Designing a minibinder against a minor tail protein

This site on the minor tail protein mixes hydrophobic side chains with acidic ones, spread over helices and loops. The problem for a binder is to cover the nonpolar surface without stripping water from nearby carboxylates and leaving them unpartnered.

The target sequence, which may be one domain of the protein: MTHPDTDPDNPVNAMNGDEFPLPAVLTVLVGSNDRPFCTLGNLYRILGFLLKDRSVDPDDPDARGIPRAELIDEAIDVCRPWIVKQRPDLAVVAKTRATTDTGILSWIAEQESRFGATVTLAPLPKGGSK

The starting design, an 80-residue minibinder: FNAGGSLSPLSRNYVDFLMMKYWHYFFGPERLRKLSKEERERIFRELSIKVEEIYLSSSSSEEWIRRAKEAFKERVKELQ

Folding the sequences together gives this model.
């Protein structure tokens, strides 16, 4: 089993990173409150991985992993700056103005052309919800 | 908004996400505990069908979200 040790000076390394589809990453970065760019399963997978050592539950500081559904927005808000810290180049991505499925798919493909189809990310470091 | 008639994969993702959030918002643990497993599954399926119909017949995200919220509120009221 690969041990999830984190180098405190480098938040991403080969031992603790995992790969995620760019649309799942963009859902966390610039998705609207109600509009994902990926499946719910992929959203839960990225959030569960990023939070495997951190709680976003104010009532349970020992909670880990996939948040309760009521806490999905809080989980996204906590994870967003962590993704930006690891991939500051992605901070330039503006919210899409597209409102149709075709427009959104075209926008996603454009971002994949710019940044690649996947992103490697490390989980948030150990800590409480605060 | 939609291309009419059927759900694309992106629109399916959108409908699924709203169903997950509003299910837990309107049917919190206290209300769910009072329902049998069969009742919870039936209500979830009925609301899923209704929300999908609302999505396919709406012209904007604002309209769809408003009508979906109304459908959940109405169902909660019927259970009281």
């Amino acid at each position: 089993m690969t041990h999830p040790d984190t180098d405190p000076d480098n938040p991403v390394n080969a031992m603790n990173g995992d790969e995620f589809p760019l649309p799942a990453v963009l859902t966390v970065l610039v998705g609207s409150n109600d509009r994902p760019f990926c499946t719910l399963g992929n959203l839960y997978r990225i959030l569960g991985f990023l939070l495997k050592d951190r709680s976003v539950d104010p009532d349970d500081p020992d909670a880990r992993g996939i948040p309760r559904a009521e806490l999905i927005d809080e989980a996204i808000d906590v994870c967003r700056p962590w993704i930006v810290k690891q991939r500051p180049d992605l901070a330039v991505v503006a919210k899409t103005r597209a409102t149709t499925d075709t427009g959104i798919l075209s926008w996603i493909a454009e971002q994949e052309s710019r940044f690649g189809a996947t992103v490697t990310l490390a989980p948030l470091p150990k800590g409480g919800s605060k | 908004f939609n291309a009419g008639g059927s759900l694309s994969p992106l629109s399916r993702n959108y409908v699924d996400f709203l169903m997950m959030k509003y299910w837990h918002y309107f049917f919190g643990p206290e209300r769910l505990r009072k329902l049998s497993k069969e009742e919870r599954e039936r209500i979830f399926r009925e609301l899923s069908i209704k929300v999908e119909e609302i999505y396919l017949s709406s012209s904007s995200s604002e309209e769809w979200i408003r009508r979906a919220k109304e459908a959940f509120k109405e169902r909660v009221k019927e259970l009281q």

All structures and outcomes described here are computed predictions, and none comes from an experiment.

The starting binder meets the target mainly through its first helix. At one end, binder L10 lies against target F37, D101, I104 and L105, while binder S8 and S11 hydrogen-bond to that same aspartate. In the middle, binder N13 and Y14 follow the target loop from D34 to T39, and binder F17 sits among target D34, P36, L40, L43 and I72. Further along, binder K21 forms salt bridges with target D34 and D73, and binder M20 and H24 rest near target A69. Each mutant is made from the running best, initially this design, and compared with it. Substitutions always refer to the binder.

Mutant 1. N13E, D16N and K21Y are together predicted to be strongly harmful. In the running best, binder N13 hydrogen-bonds to the backbone of target C38, binder D16 only grazes target L40, and binder K21 pairs with two aspartates. The mutant cannot be placed reliably, so its contacts are unknown. Losing the lysine's charge beside an acidic surface is a plausible cause, though not an isolated one.

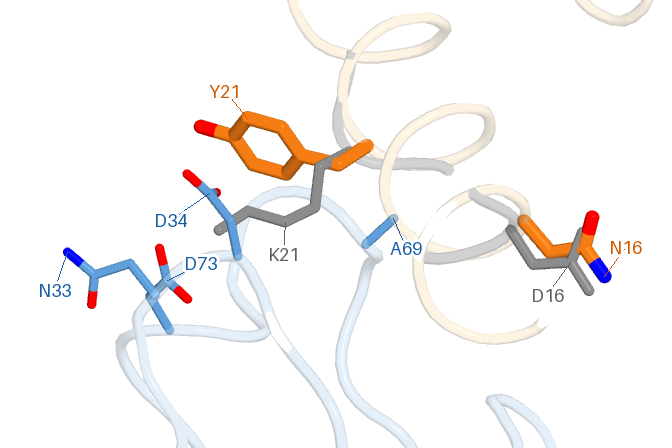
K21Y and D16N laid onto the earlier pose, with old side chains in gray, new ones in orange, and target N33, D34, A69 and D73 in blue. Only one of the repeated predictions is pictured each time, with dashes for its possible hydrogen bonds; a bond that most other predictions lack is treated as absent in the text.

Mutant 2. The combination of L10W, N13W and F17Q is predicted to be very harmful. No dependable binding arrangement emerges. Both main hydrophobic contacts change at once: tryptophan may be too large for the space binder L10 fills, and glutamine offers target L40, L43 and I72 a polar amide in place of an aromatic ring.

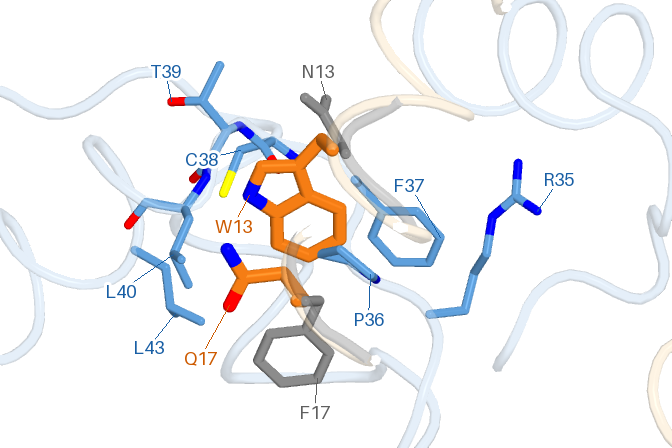
F17Q and N13W overlaid on the earlier pose, beside target R35 through L40 and L43.

Mutant 3. L10Y, S11Y and N13Q are predicted to do severe harm. The binder's position becomes uncertain. All three side chains grow, which could crowd the start of the first helix, especially where the small binder S11 hydrogen-bonds to target D101. Glutamine keeps the amide of binder N13, but its extra carbon may carry that group past the backbone of target C38.

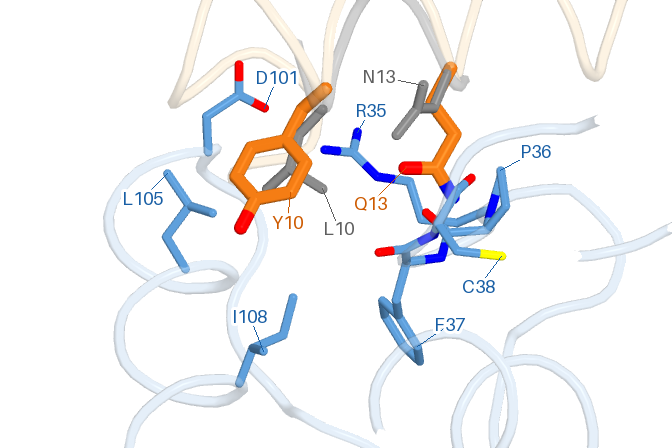
L10Y and N13Q superimposed on the earlier pose, with target F37, C38, D101 and L105.

Mutant 4. D16P is predicted to be harmful. Proline makes fuller contact with target L40 than the aspartate does, but the binder shifts, its K21 loses the salt bridge to target D73, and its H24 leaves target A69. Proline lacks the backbone NH that a helix needs, so distortion of the first helix probably outweighs the local gain.

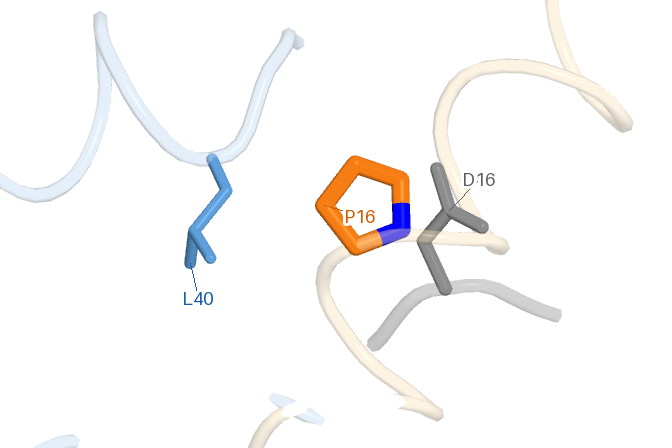
D16P beside target L40.

Mutant 5. For N13F, F17E and M20L, the predicted effect is strongly harmful. There is no trustworthy complex to inspect. Glutamate would put a negative charge among the hydrophobic neighbors of binder F17, and close to target D34. Phenylalanine also cannot reproduce the side-chain hydrogen bond of binder N13, so more than one cause is possible.

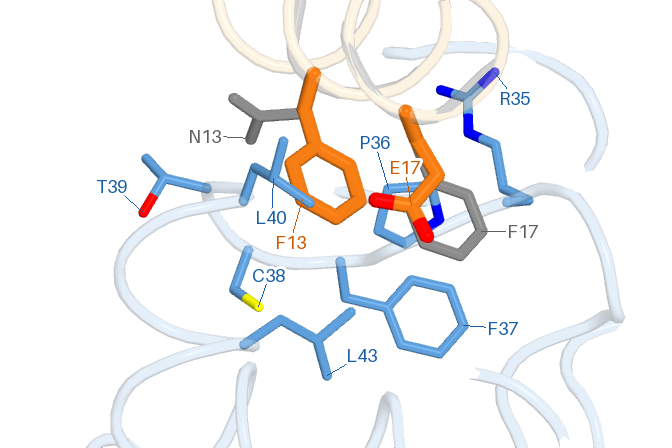
F17E and N13F laid onto the earlier pose, near target P36, C38, T39, L40 and L43.

Mutant 6. S8R, D16L and I65R are predicted to be highly harmful as a set. The mutant finds no reliable placement. In the running best, binder S8 hydrogen-bonds to target D101 and binder I65, on the fourth helix, touches target D34. Arginine might seem suited to both acids, but its length may not fit at such close range.

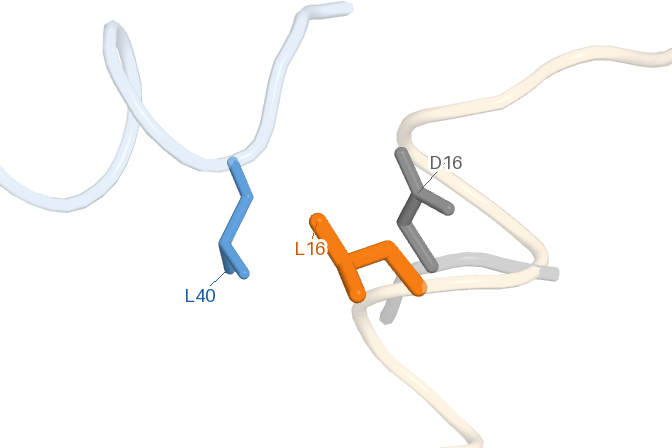
D16L overlaid on the earlier pose, next to target L40.

Mutant 7. M20H, Y25K and P29R are together predicted to be strongly helpful. Histidine keeps the methionine's contacts with target L40 and A69, and adds packing and a hydrogen bond with target Y44. The other two positions previously had no stable partner. Now binder K25 forms a salt bridge with target D73, and binder R29, on the second helix, pairs with target D59 and E70 despite lying against the like-charged target R68. Better charge matching and the new hydrogen bond may both contribute. All three substitutions enter the running best.

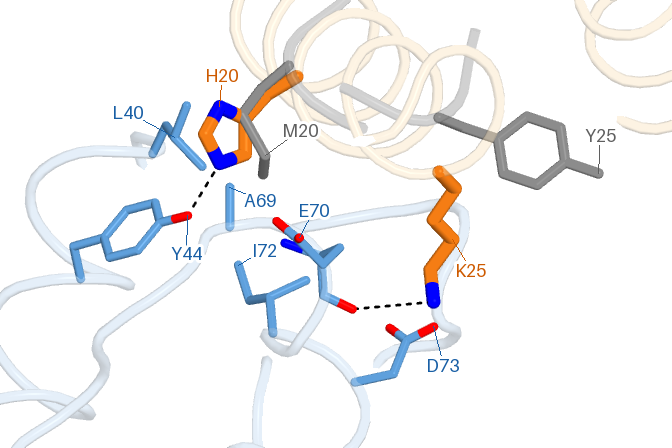
M20H and Y25K with target L40, Y44, A69 and D73.

Mutant 8. S8T, S11G and Y14V are predicted to be very harmful. Threonine preserves the hydrogen bond to target D101, but glycine loses the second one and may loosen the helix. Where binder Y14 covers target D34, R35 and P36, valine reaches only R35. Binder L10 also loses target F37, suggesting a poorer fit along this end of the helix.

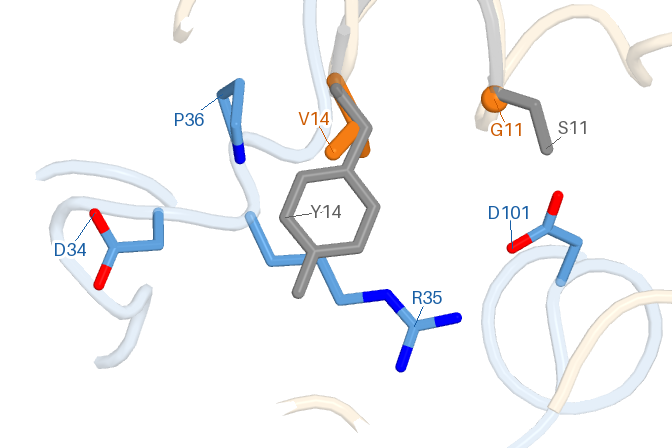
Y14V and S11G with target D34, R35, P36 and D101.

Mutant 9. The prediction for S11E, H24W and R29T is severe harm. Glutamate puts a like charge beside target D101, and threonine gives up the arginine's salt bridges. The binder shifts, with its W24 lying against target D60, P61 and R68 instead of A69 and E70. Poorer electrostatics at both ends of the interface is a reasonable reading.

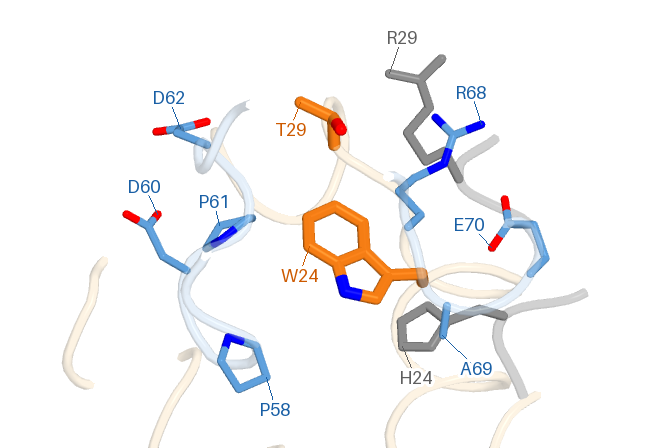
H24W and R29T near target D60, P61, D62, R68, A69 and E70.

Mutant 10. L18V is predicted to be helpful. Leucine has no lasting target contact and valine only brushes target D34, so direct contact explains little. Elsewhere, binder S61 and E62 on the fourth helix gain contacts with target N33, while binder N13 loses its hydrogen bond to target C38. The smaller side chain may let the helices settle differently against the loop. L18V joins the running best.

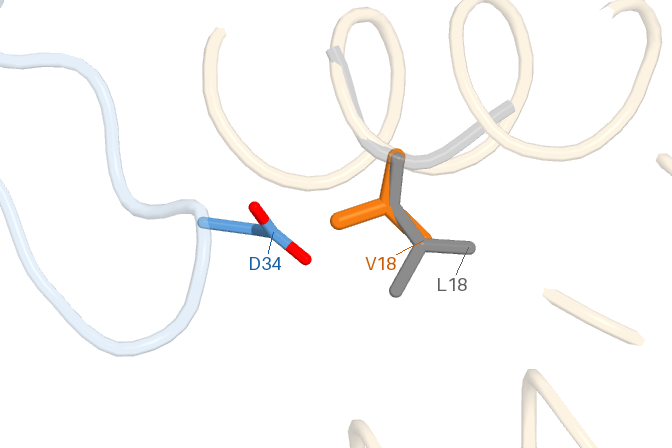
L18V beside target D34.

Mutant 11. M19V, F44Y and S61Q are predicted to be strongly harmful. Binder S61 touches target N33 and hydrogen-bonds to target R35, and glutamine does neither. Binder positions 19 and 44 make no steady contact before or after, so any effect from them presumably passes through the binder's own fold. The binder moves, and its F17 and K21 lose their packing against target D34.

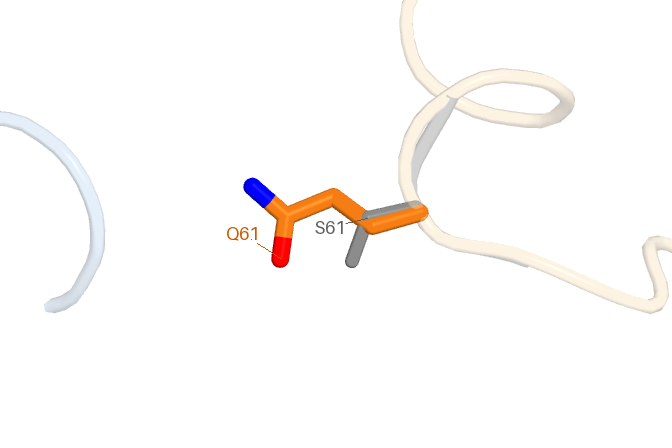
S61Q, with the old binder laid onto the new pose and no target residue near enough to draw.

Mutant 12. H20D, K25R and R29P are predicted to be harmful. Aspartate still hydrogen-bonds to target Y44 but loses target A69. In the running best, binder K25 now engages target E74 and the backbone of E70, whereas arginine merely skims target D73, so positive charge alone seems insufficient to keep those contacts. Proline at binder position 29 gives up most of the contact with target R68 and E70, and the pose changes.

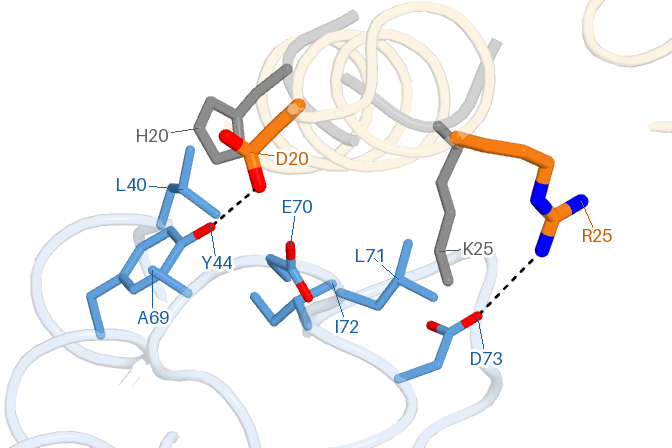
H20D and K25R with target L40, Y44, A69, E70 and D73.

Mutant 13. Y14D, F17R and E62S are predicted to do great harm. No credible pose results. Two central aromatic rings become charged groups, with the aspartate placed where it could repel target D34. The glutamate that hydrogen-bonds to target N33 is removed as well, and the three effects cannot be separated.

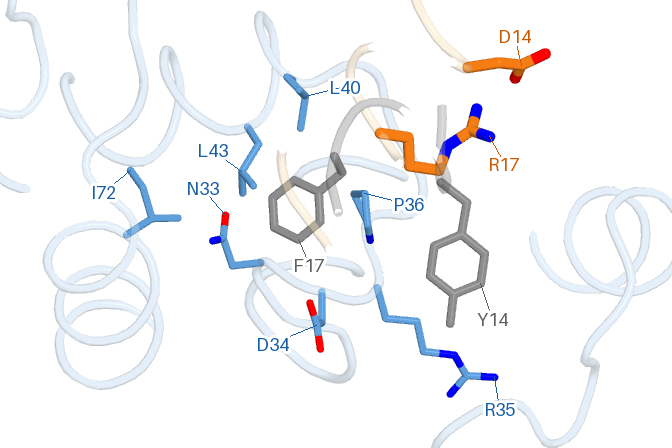
F17R and Y14D with target N33 through P36, L40, L43 and I72.

Mutant 14. Y14V alone is predicted to be strongly harmful. Valine still touches target R35 and P36, but lacks the tyrosine's contact with target D34 and its hydrogen bond to the backbone of target N33. It is probably too short to span this loop, and it also suits helices less well. This substitution could account for much of the harm in mutant 8, although the background differs.

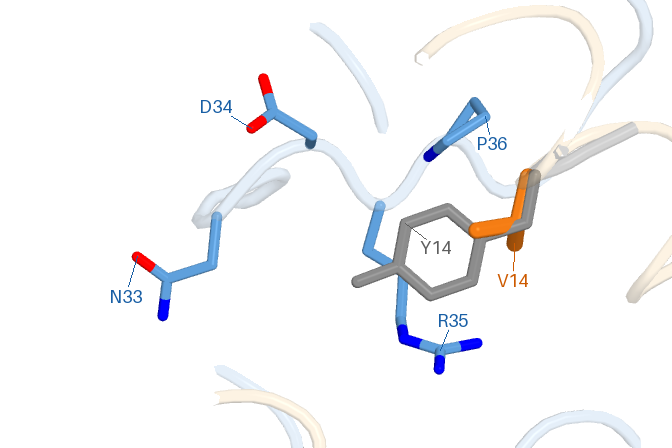
Y14V against target N33, D34, R35 and P36.

Mutant 15. F17K is predicted to be very harmful. Lysine touches the same five target residues as phenylalanine and even adds salt bridges to target D34 and D73. However, binder Y22 loses its hydrogen bond to target D34, and binder H24 and K25 lose contacts with target E70. A thin, charged chain probably fills this hydrophobic patch poorly, and its salt bridges may not repay the cost of shedding water.

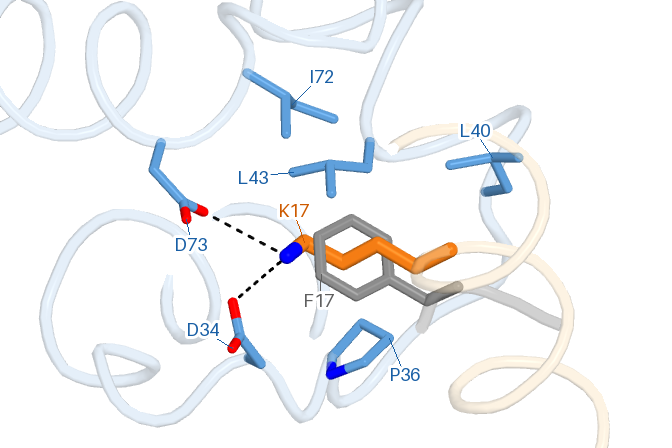
F17K among target D34, P36, L40, L43, I72 and D73.

Mutant 16. L10I, K21R and H24R are jointly predicted to be highly harmful. Isoleucine loses target F37. Arginine at binder position 21 keeps the salt bridge to target D73 and reaches the backbone of target N33, but gives up target D34 and I72. At binder position 24 the partners are unchanged. The losses suggest that shape matters even when chemical class is conserved.

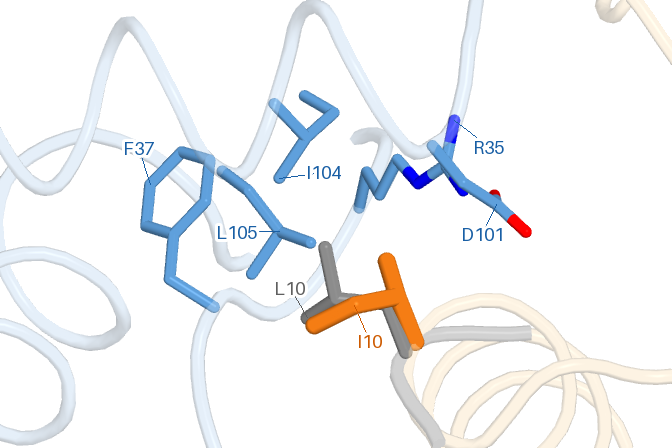
L10I with target F37, D101, I104 and L105.

Mutant 17. Y22L is predicted to be harmful. The tyrosine hydrogen-bonds to target D34, while leucine has no hydroxyl and makes no stable target contact. Binder Y14 also loses its contacts with target N33 and P36, so binder Y22 may help hold the helix in register with this loop.

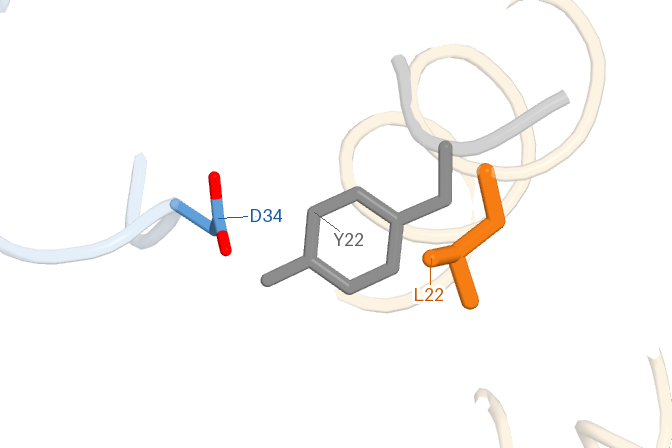
Y22L beside target D34.

Mutant 18. Y14N, K21H and H24F are predicted to be severely harmful. Asparagine scarcely reaches the loop that tyrosine covers. Histidine at binder position 21 touches target I72 and bonds to the backbone of target A69, but makes neither of the lysine's salt bridges. Phenylalanine retains contact with target A69 and E70, making the other two substitutions the likelier causes.

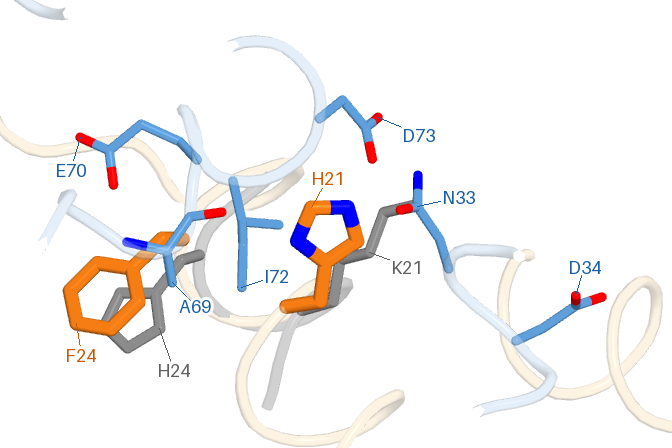
K21H and H24F with target D34, A69, E70, I72 and D73.

Mutant 19. The predicted effect of H20V is harmful. Histidine contacts target L40, Y44 and A69 and hydrogen-bonds to the tyrosine, whereas valine only grazes that ring. Binder K25 also loses its bond to the backbone of target E70. Reach and a polar group both appear useful here, though this does not establish how much of mutant 7's gain belongs to histidine.

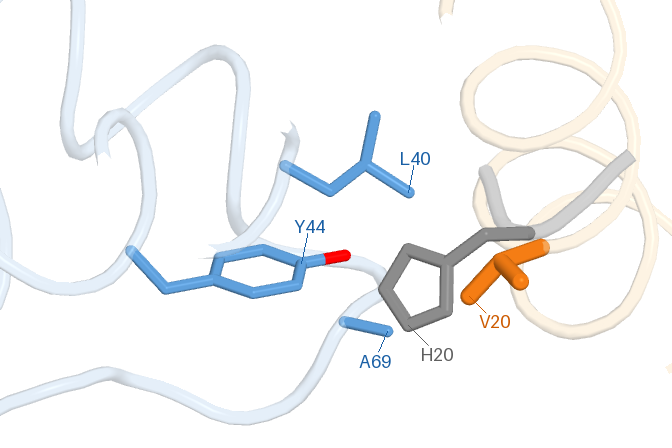
H20V with target L40, Y44 and A69.

The best design overall is mutant 10, which carries L18V, M20H, Y25K and P29R. It is predicted to be a large improvement on the start, and its interface is modelled with confidence.

Its sequence: FNAGGSLSPLSRNYVDFVMHKYWHKFFGRERLRKLSKEERERIFRELSIKVEEIYLSSSSSEEWIRRAKEAFKERVKELQ

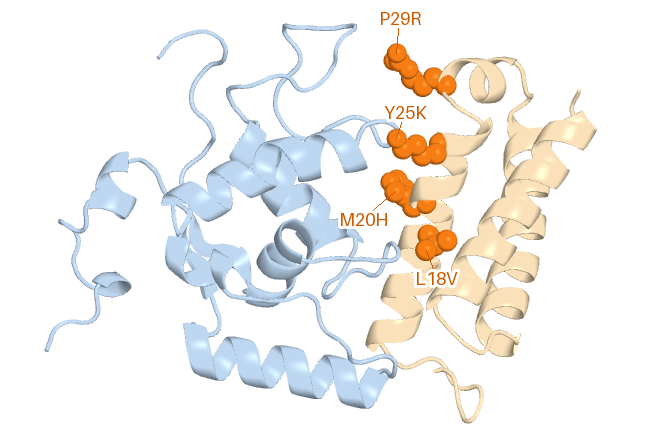
The final complex, with the target in pale blue, the binder in pale orange, and side chains that differ from the start as orange spheres.

The predictions favor a helix with aromatic side chains at the center of its contact face and polar partners around them. Single substitutions give the clearest support for binder F17 against target P36, L40, L43 and I72, and for binder Y14 across the target loop from N33 to P36. More moderately, they favor binder H20 beside target Y44, binder Y22 bonded to target D34, and valine over leucine at binder position 18.

Evidence from combined substitutions is less specific. It favors leucine at binder position 10, small hydroxyl side chains at binder positions 8 and 11 beside target D101, and binder K21, K25 and R29 facing the acidic surface of target D34, E70, D73 and E74. Binder S61 and E62 add contacts at target N33. The predictions disfavor charge at binder position 17, short side chains at 14, proline in the middle of the first helix, and an acid or bulky group beside target D101. On this target, positive charge appears to suit the acidic edge, provided the hydrophobic center stays covered by a nonpolar side chain.